Nanobody mutations at the surface of a GAF domain-containing protein

How does a binder grip a surface where acidic and polar loops lie beside hydrophobic side chains on strands and helices? Covering nonpolar groups is generally rewarding, but any polar group buried along the way gives up water and needs a new partner. This site on a GAF domain-containing protein poses that problem to a nanobody, with its three binding loops, CDR1, CDR2 and CDR3. All structures here are predicted, and each outcome comes from comparing computed interfaces, with nothing measured.

Target sequence: MNTLLVKQLRALIQDESNLIANLSNVSALLNAHFNQINWVGFYLWDDQDQELVLAPFQGKVACNRIPMGRGVCGSALQQQQTLIVPDVHAFAGHIACDSASRSEIVVPIIIDGHPFGVLDIDAPVTDRFTPEDQALLEACIDELKNVI

Starting nanobody: QVQLQESGGGLVQAGGSLRLSCAASERSLSDYYMGWFRQGPGKEREFAAAIYGSGGSAYYADSVKGRFTISRDNDKNTVYLQMNSLKPDDTAVYYCAAADYRRYGRLSKPESYDYWGQGTQVTVSS

The predicted pose of the binder on its target:
């Protein structure tokens, strides 16, 4: 998939080697691209503490740490699969970091078979995210991996 | 600062086994990802194996997968590379390396590592 968003993301990150800078700008780019979202950002895997830790994002204050297998983020990382959650209130084990969030997509970032982090996007309405959004966001993450 | 010293290299016949050790001093290896690289005659330094965090997940280059095993012993502050079914093409200087957990880079890339040992020679005769 080589959409305009994917091309813009590649151009934004390809000459920058600093991870925090790239995660910050990717969060801002995705926040500007997607309508009807209230949070977009990253969590990075901490191998020492065995949990996801808050990284660059756009949105309101969030949870600092999410254990493997907990919440949508921890579940997506554990399963190593993108999760689309139509209604977070119906998701078993949901961690409510922002009470305004109603639906969510989480794309795990796996490097060399090892957990690296997640991209997390929340929306204040149910059923916001589609398989097409999944394919687009996975292509964005593939580009991000190229500079890691 | 972490100081790394490899040992256990030597001459071995094809099909044989060696175990390399990498002892660390001044800092605990529990705070680091660890990797092994090798440089054969006339070749660039290439990735062999890495061991991730406290979970102990390991990642291997395709050329050594199934034959080499990386492990760590935190009590001895040491990382090992068990090399089995050795081939003449495995002849190289083997280096261990350490990367801070917060580098967030690919462990197959030498650039991800902050500290390097001086190397130990492994020679596999046919």

Residues are numbered sequentially along each chain, without an antibody numbering scheme. Every mutation is in the nanobody, and each step is made from and compared with the running best, initially the starting design.

Q: What does Y104->P in CDR3 do?

A: It is computed to be strongly unfavorable. The tyrosine lies against target L19, L44 and F116 and hydrogen bonds to the backbone of target W45. With proline, the nanobody cannot be placed reliably. Losing the ring and hydroxyl is a likely cause, and proline may also distort the loop. Y104 stays.

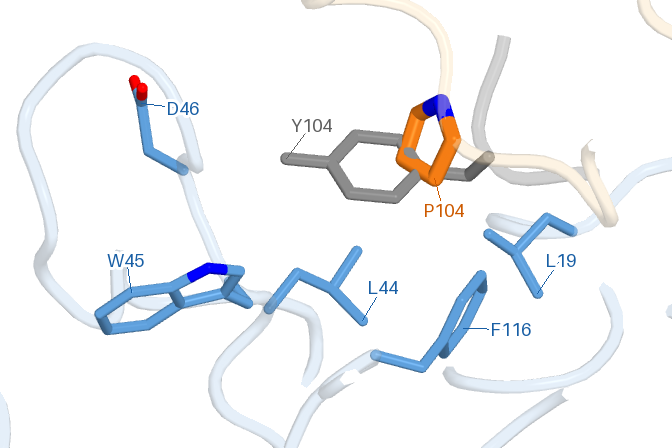
Y104->P is shown with the old side chain gray, the new one orange, and target L19, L44, W45, D46 and F116 blue. Dashes in these pictures mark polar contacts in a single prediction; the text follows the consensus of the predictions, so the two can differ.

Q: How does G53->T in CDR2 fare?

A: This mutation is computed to be strongly favorable. Glycine only grazes target D47, whereas threonine hydrogen bonds to it through both backbone and side chain. Nearby, binder S30 gains a backbone hydrogen bond to target Q48, and binder S54 gains one to D47. A side chain here seems to seat both binder loops against this target loop. The variant becomes the running best.

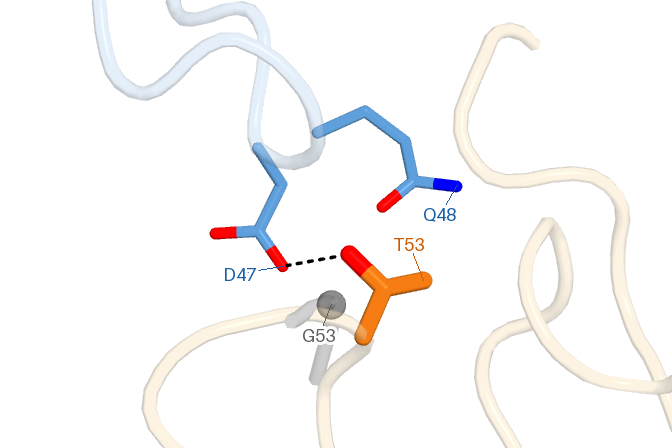
G53->T is shown beside target D47 and Q48.

Q: What follows from A99->V in CDR3?

A: The change is computed to be favorable, and V99 is carried forward. Neither residue keeps a steady contact with the target, so the contacts do not explain the gain.

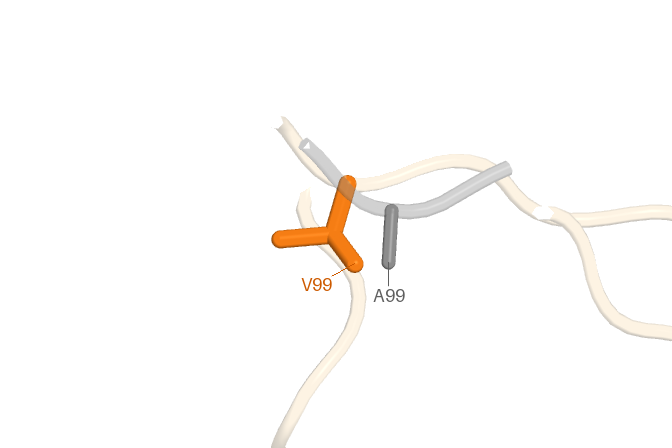
A99->V is shown with no target residue near enough to draw.

Q: What is the effect of Y33->R in CDR1?

A: It is computed to be unfavorable. Tyrosine rests against target D47, and arginine replaces that contact with a salt bridge. Binder Y52 also gains contact with D47, and binder T53 a hydrogen bond to target Q48. Perhaps these additions do not repay the cost of desolvating and ordering a flexible, charged side chain. Y33 is kept.

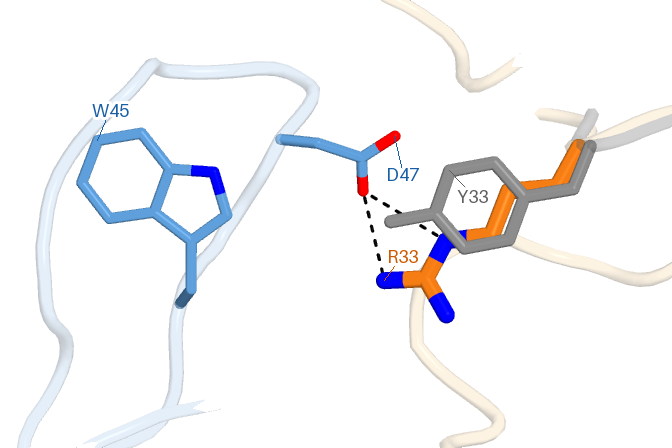
Y33->R appears with target W45 and D47.

Q: And Y33->H at the same position?

A: Histidine is computed to be about neutral. Its ring leans on target D47 as the tyrosine does, which suggests that a smaller ring can serve here. The running best is unchanged.

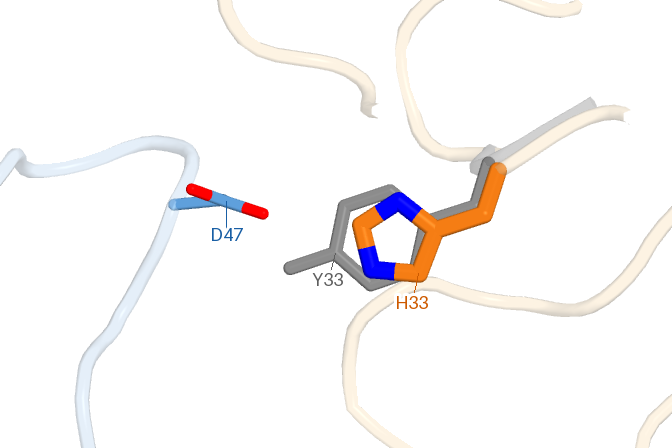
Y33->H is drawn next to target D47.

Q: What happens when Y33->F in CDR1 is paired with T53->A in CDR2?

A: The pair is computed to be strongly unfavorable and is dropped. Phenylalanine still touches target D47. Alanine keeps the backbone hydrogen bond to D47 but loses threonine's side-chain bond and its contact with target Q48. Elsewhere, binder S54 gains a hydrogen bond to D47, while binder S57 loses one to target H114. Shrinking residue 53 is a plausible cause, but the two mutations are not separated.

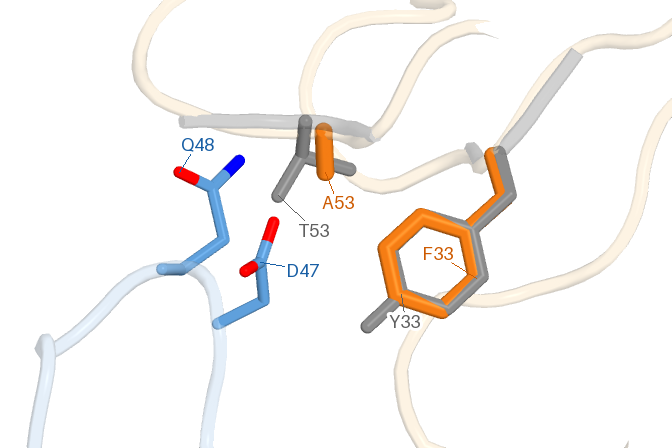
T53->A and Y33->F are shown with target D47 and Q48.

Q: How does Y59->F in CDR2 compare with the running best?

A: It is computed to make little difference. Either ring sits against target D112, so the hydroxyl appears dispensable. Y59 remains.

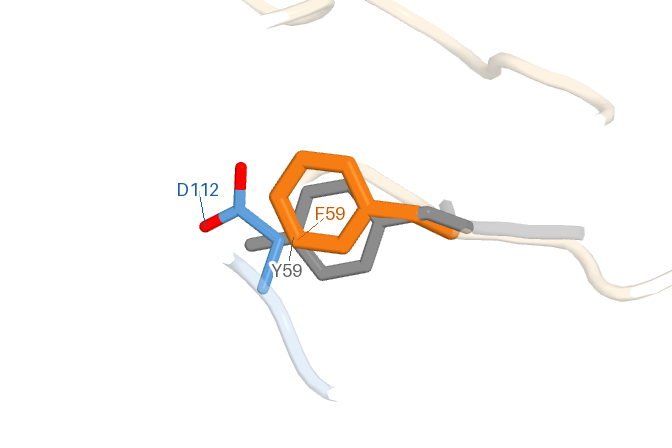
Y59->F appears beside target D112.

Q: What does R106->H in CDR3 do?

A: This step is computed to be strongly unfavorable. Arginine runs along target I111 and I148, forms a salt bridge with D112, and hydrogen bonds to the backbones of K145 and I148. The histidine variant yields no dependable model of the complex. Shorter and mostly uncharged, histidine probably cannot span those partners. R106 stays.

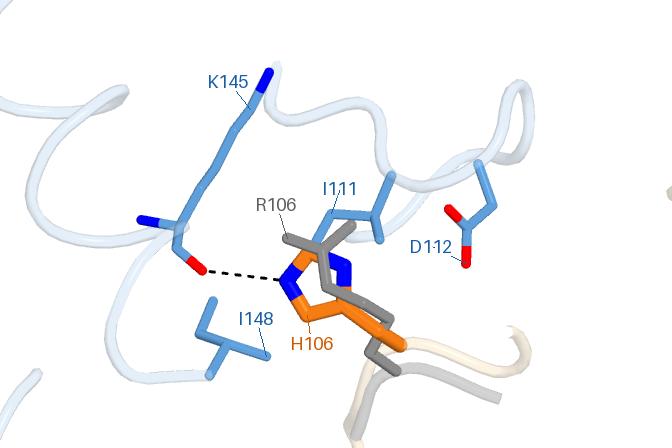
R106->H is shown among target I111, D112, K145 and I148.

Q: What comes of Y101->F in CDR3?

A: The mutation is computed to be strongly unfavorable, so Y101 is retained. Both rings contact target D46 and Q48, but only tyrosine hydrogen bonds to D46. Since the side chains differ by just a hydroxyl, that bond probably matters a great deal. The same swap is tolerated at binder position 59, where the hydroxyl has no such target partner.

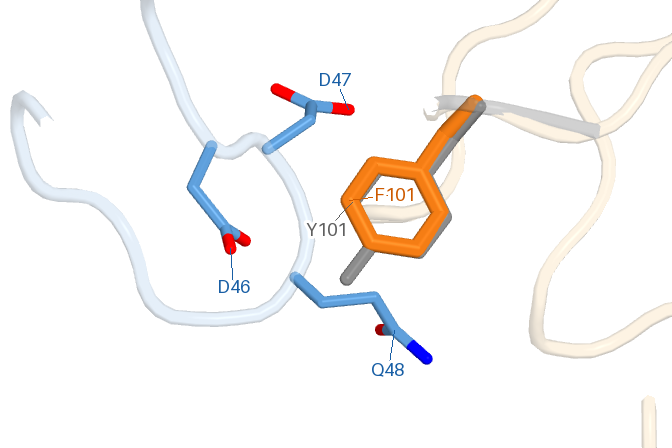
Y101->F is drawn with target D46, D47 and Q48.

Q: How does R106->S in CDR3 fare?

A: Serine is computed to be strongly unfavorable and is not adopted. It hydrogen bonds to target D112, and binder L107 and S108 gain backbone hydrogen bonds to the same residue. These apparently cannot replace arginine's salt bridge, its contact with the two target isoleucines and its bonds to the target backbone.

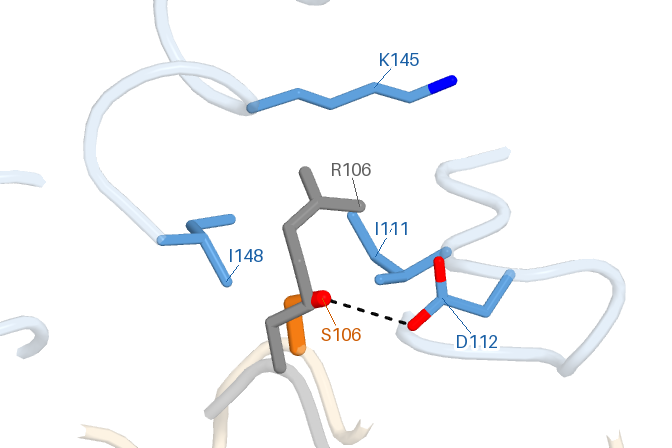
R106->S appears with target I111, D112, K145 and I148.

Q: What is the result of T53->V in CDR2 together with G105->K in CDR3?

A: Together they are computed to be favorable, and both enter the running best. Valine resembles threonine in shape, with a methyl replacing the hydroxyl. It gives up the side-chain hydrogen bond to target D47, keeps the backbone one, and nestles against D47 and Q48. Glycine at 105 only brushes target F116 and I148, and lysine makes no lasting contact. Neither mutation can be credited alone, though the result suggests that branched shape matters more than a hydroxyl at 53.

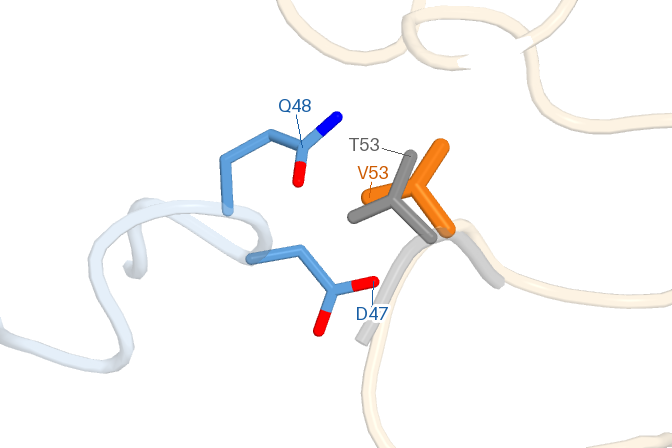
T53->V is shown beside target D47 and Q48.

Q: What about S54->H in CDR2 combined with R106->A in CDR3?

A: The combination is computed to be strongly unfavorable and is discarded. In the running best, binder S54 touches target D47 and makes a backbone hydrogen bond to it, while R106 links target I111, D112, K145 and I148. The variant's position on the target is too uncertain to read new contacts, and this step alone cannot divide the blame.

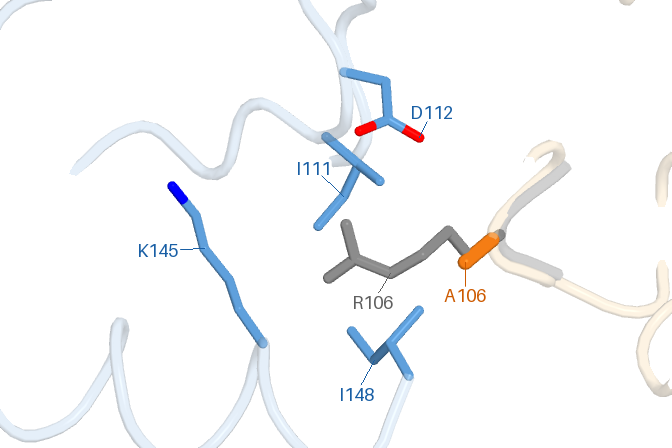
R106->A is laid onto the earlier design's pose, with target I111, D112, K145 and I148.

Q: What does R106->A do by itself?

A: Alone, it is also computed to be strongly unfavorable. Alanine scarcely reaches target I111, D112 and I148. The losses spread: binder Y104 loses its contact and backbone hydrogen bond with target W45, and binder S57 its bond to target H114. Arginine may therefore steady the wider interface, and it is kept. Its removal could account for the previous result, leaving the effect of S54->H unknown.

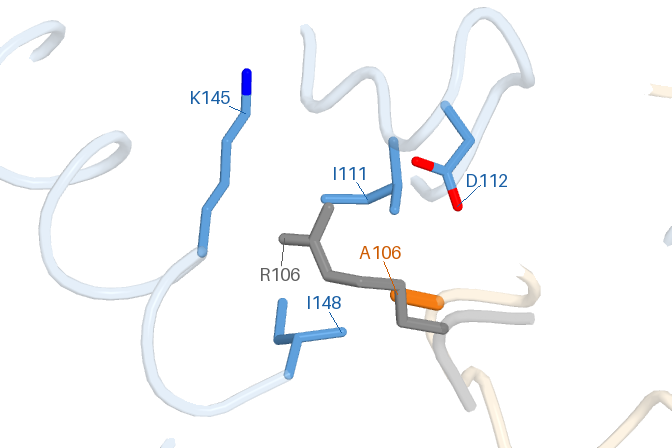
R106->A is drawn among target I111, D112, K145 and I148.

Q: How do S30->I in CDR1 and R106->K in CDR3 fare together?

A: They are computed to be unfavorable, and neither is carried forward. Isoleucine preserves the backbone hydrogen bond to target Q48. Lysine keeps the positive charge, yet of arginine's contacts it retains only the one with target I111. This points to a need for arginine's broad guanidinium group, which can donate several hydrogen bonds, although a contribution from S30->I cannot be excluded.

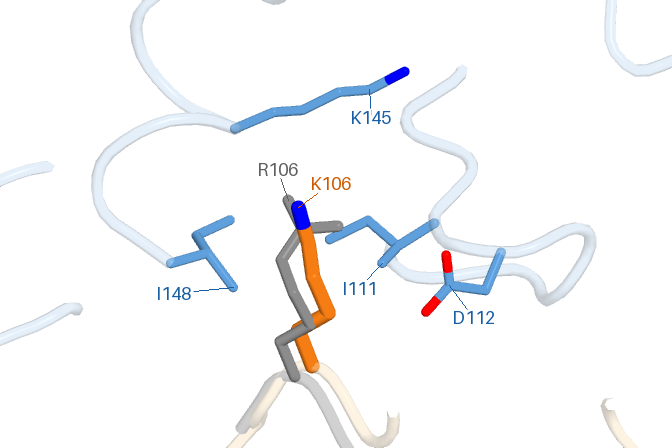
R106->K is shown with target I111, D112, K145 and I148.

Q: What is the effect of Y104->W in CDR3?

A: Tryptophan is computed to be unfavorable. It still meets target L19, L44 and F116 and hydrogen bonds to the W45 backbone, but it lacks tyrosine's close packing against W45. The larger ring system may fit this patch less snugly. Y104 stays.

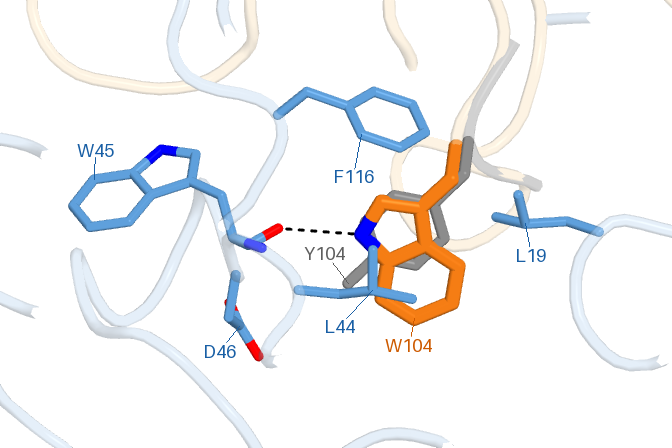
Y104->W appears with target L19, L44, W45, D46 and F116.

The best design overall carries G53->V (by way of threonine), A99->V and G105->K. Relative to the start it is computed to be strongly favorable, and its interface is predicted with confidence.

Final nanobody: QVQLQESGGGLVQAGGSLRLSCAASERSLSDYYMGWFRQGPGKEREFAAAIYVSGGSAYYADSVKGRFTISRDNDKNTVYLQMNSLKPDDTAVYYCAAVDYRRYKRLSKPESYDYWGQGTQVTVSS

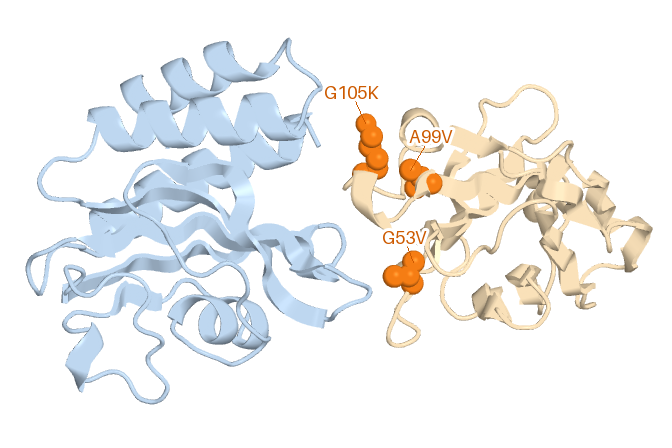
The whole final complex is shown with the target pale blue, the binder pale orange, and side chains that differ from the start as orange spheres.

The predictions favor an interface carried by three CDR3 side chains. Tyrosine at 104 covers the target's hydrophobic L19, L44 and F116 patch and bonds to the W45 backbone. Arginine at 106 pairs with target D112 while reaching the isoleucines and backbone around it. Tyrosine at 101 offers its hydroxyl to target D46. In CDR2, they favor a small branched residue at 53, valine or threonine, against target D47 and Q48. Valine at 99 is favored without steady contact, while lysine at 105 has no separately established benefit.

There is some freedom among rings, with tyrosine or histidine at 33 and tyrosine or phenylalanine at 59. The predictions argue against replacing R106, removing the hydroxyl at 101, putting proline or tryptophan at 104, leaving glycine at 53, or placing arginine at 33, even though it forms a salt bridge.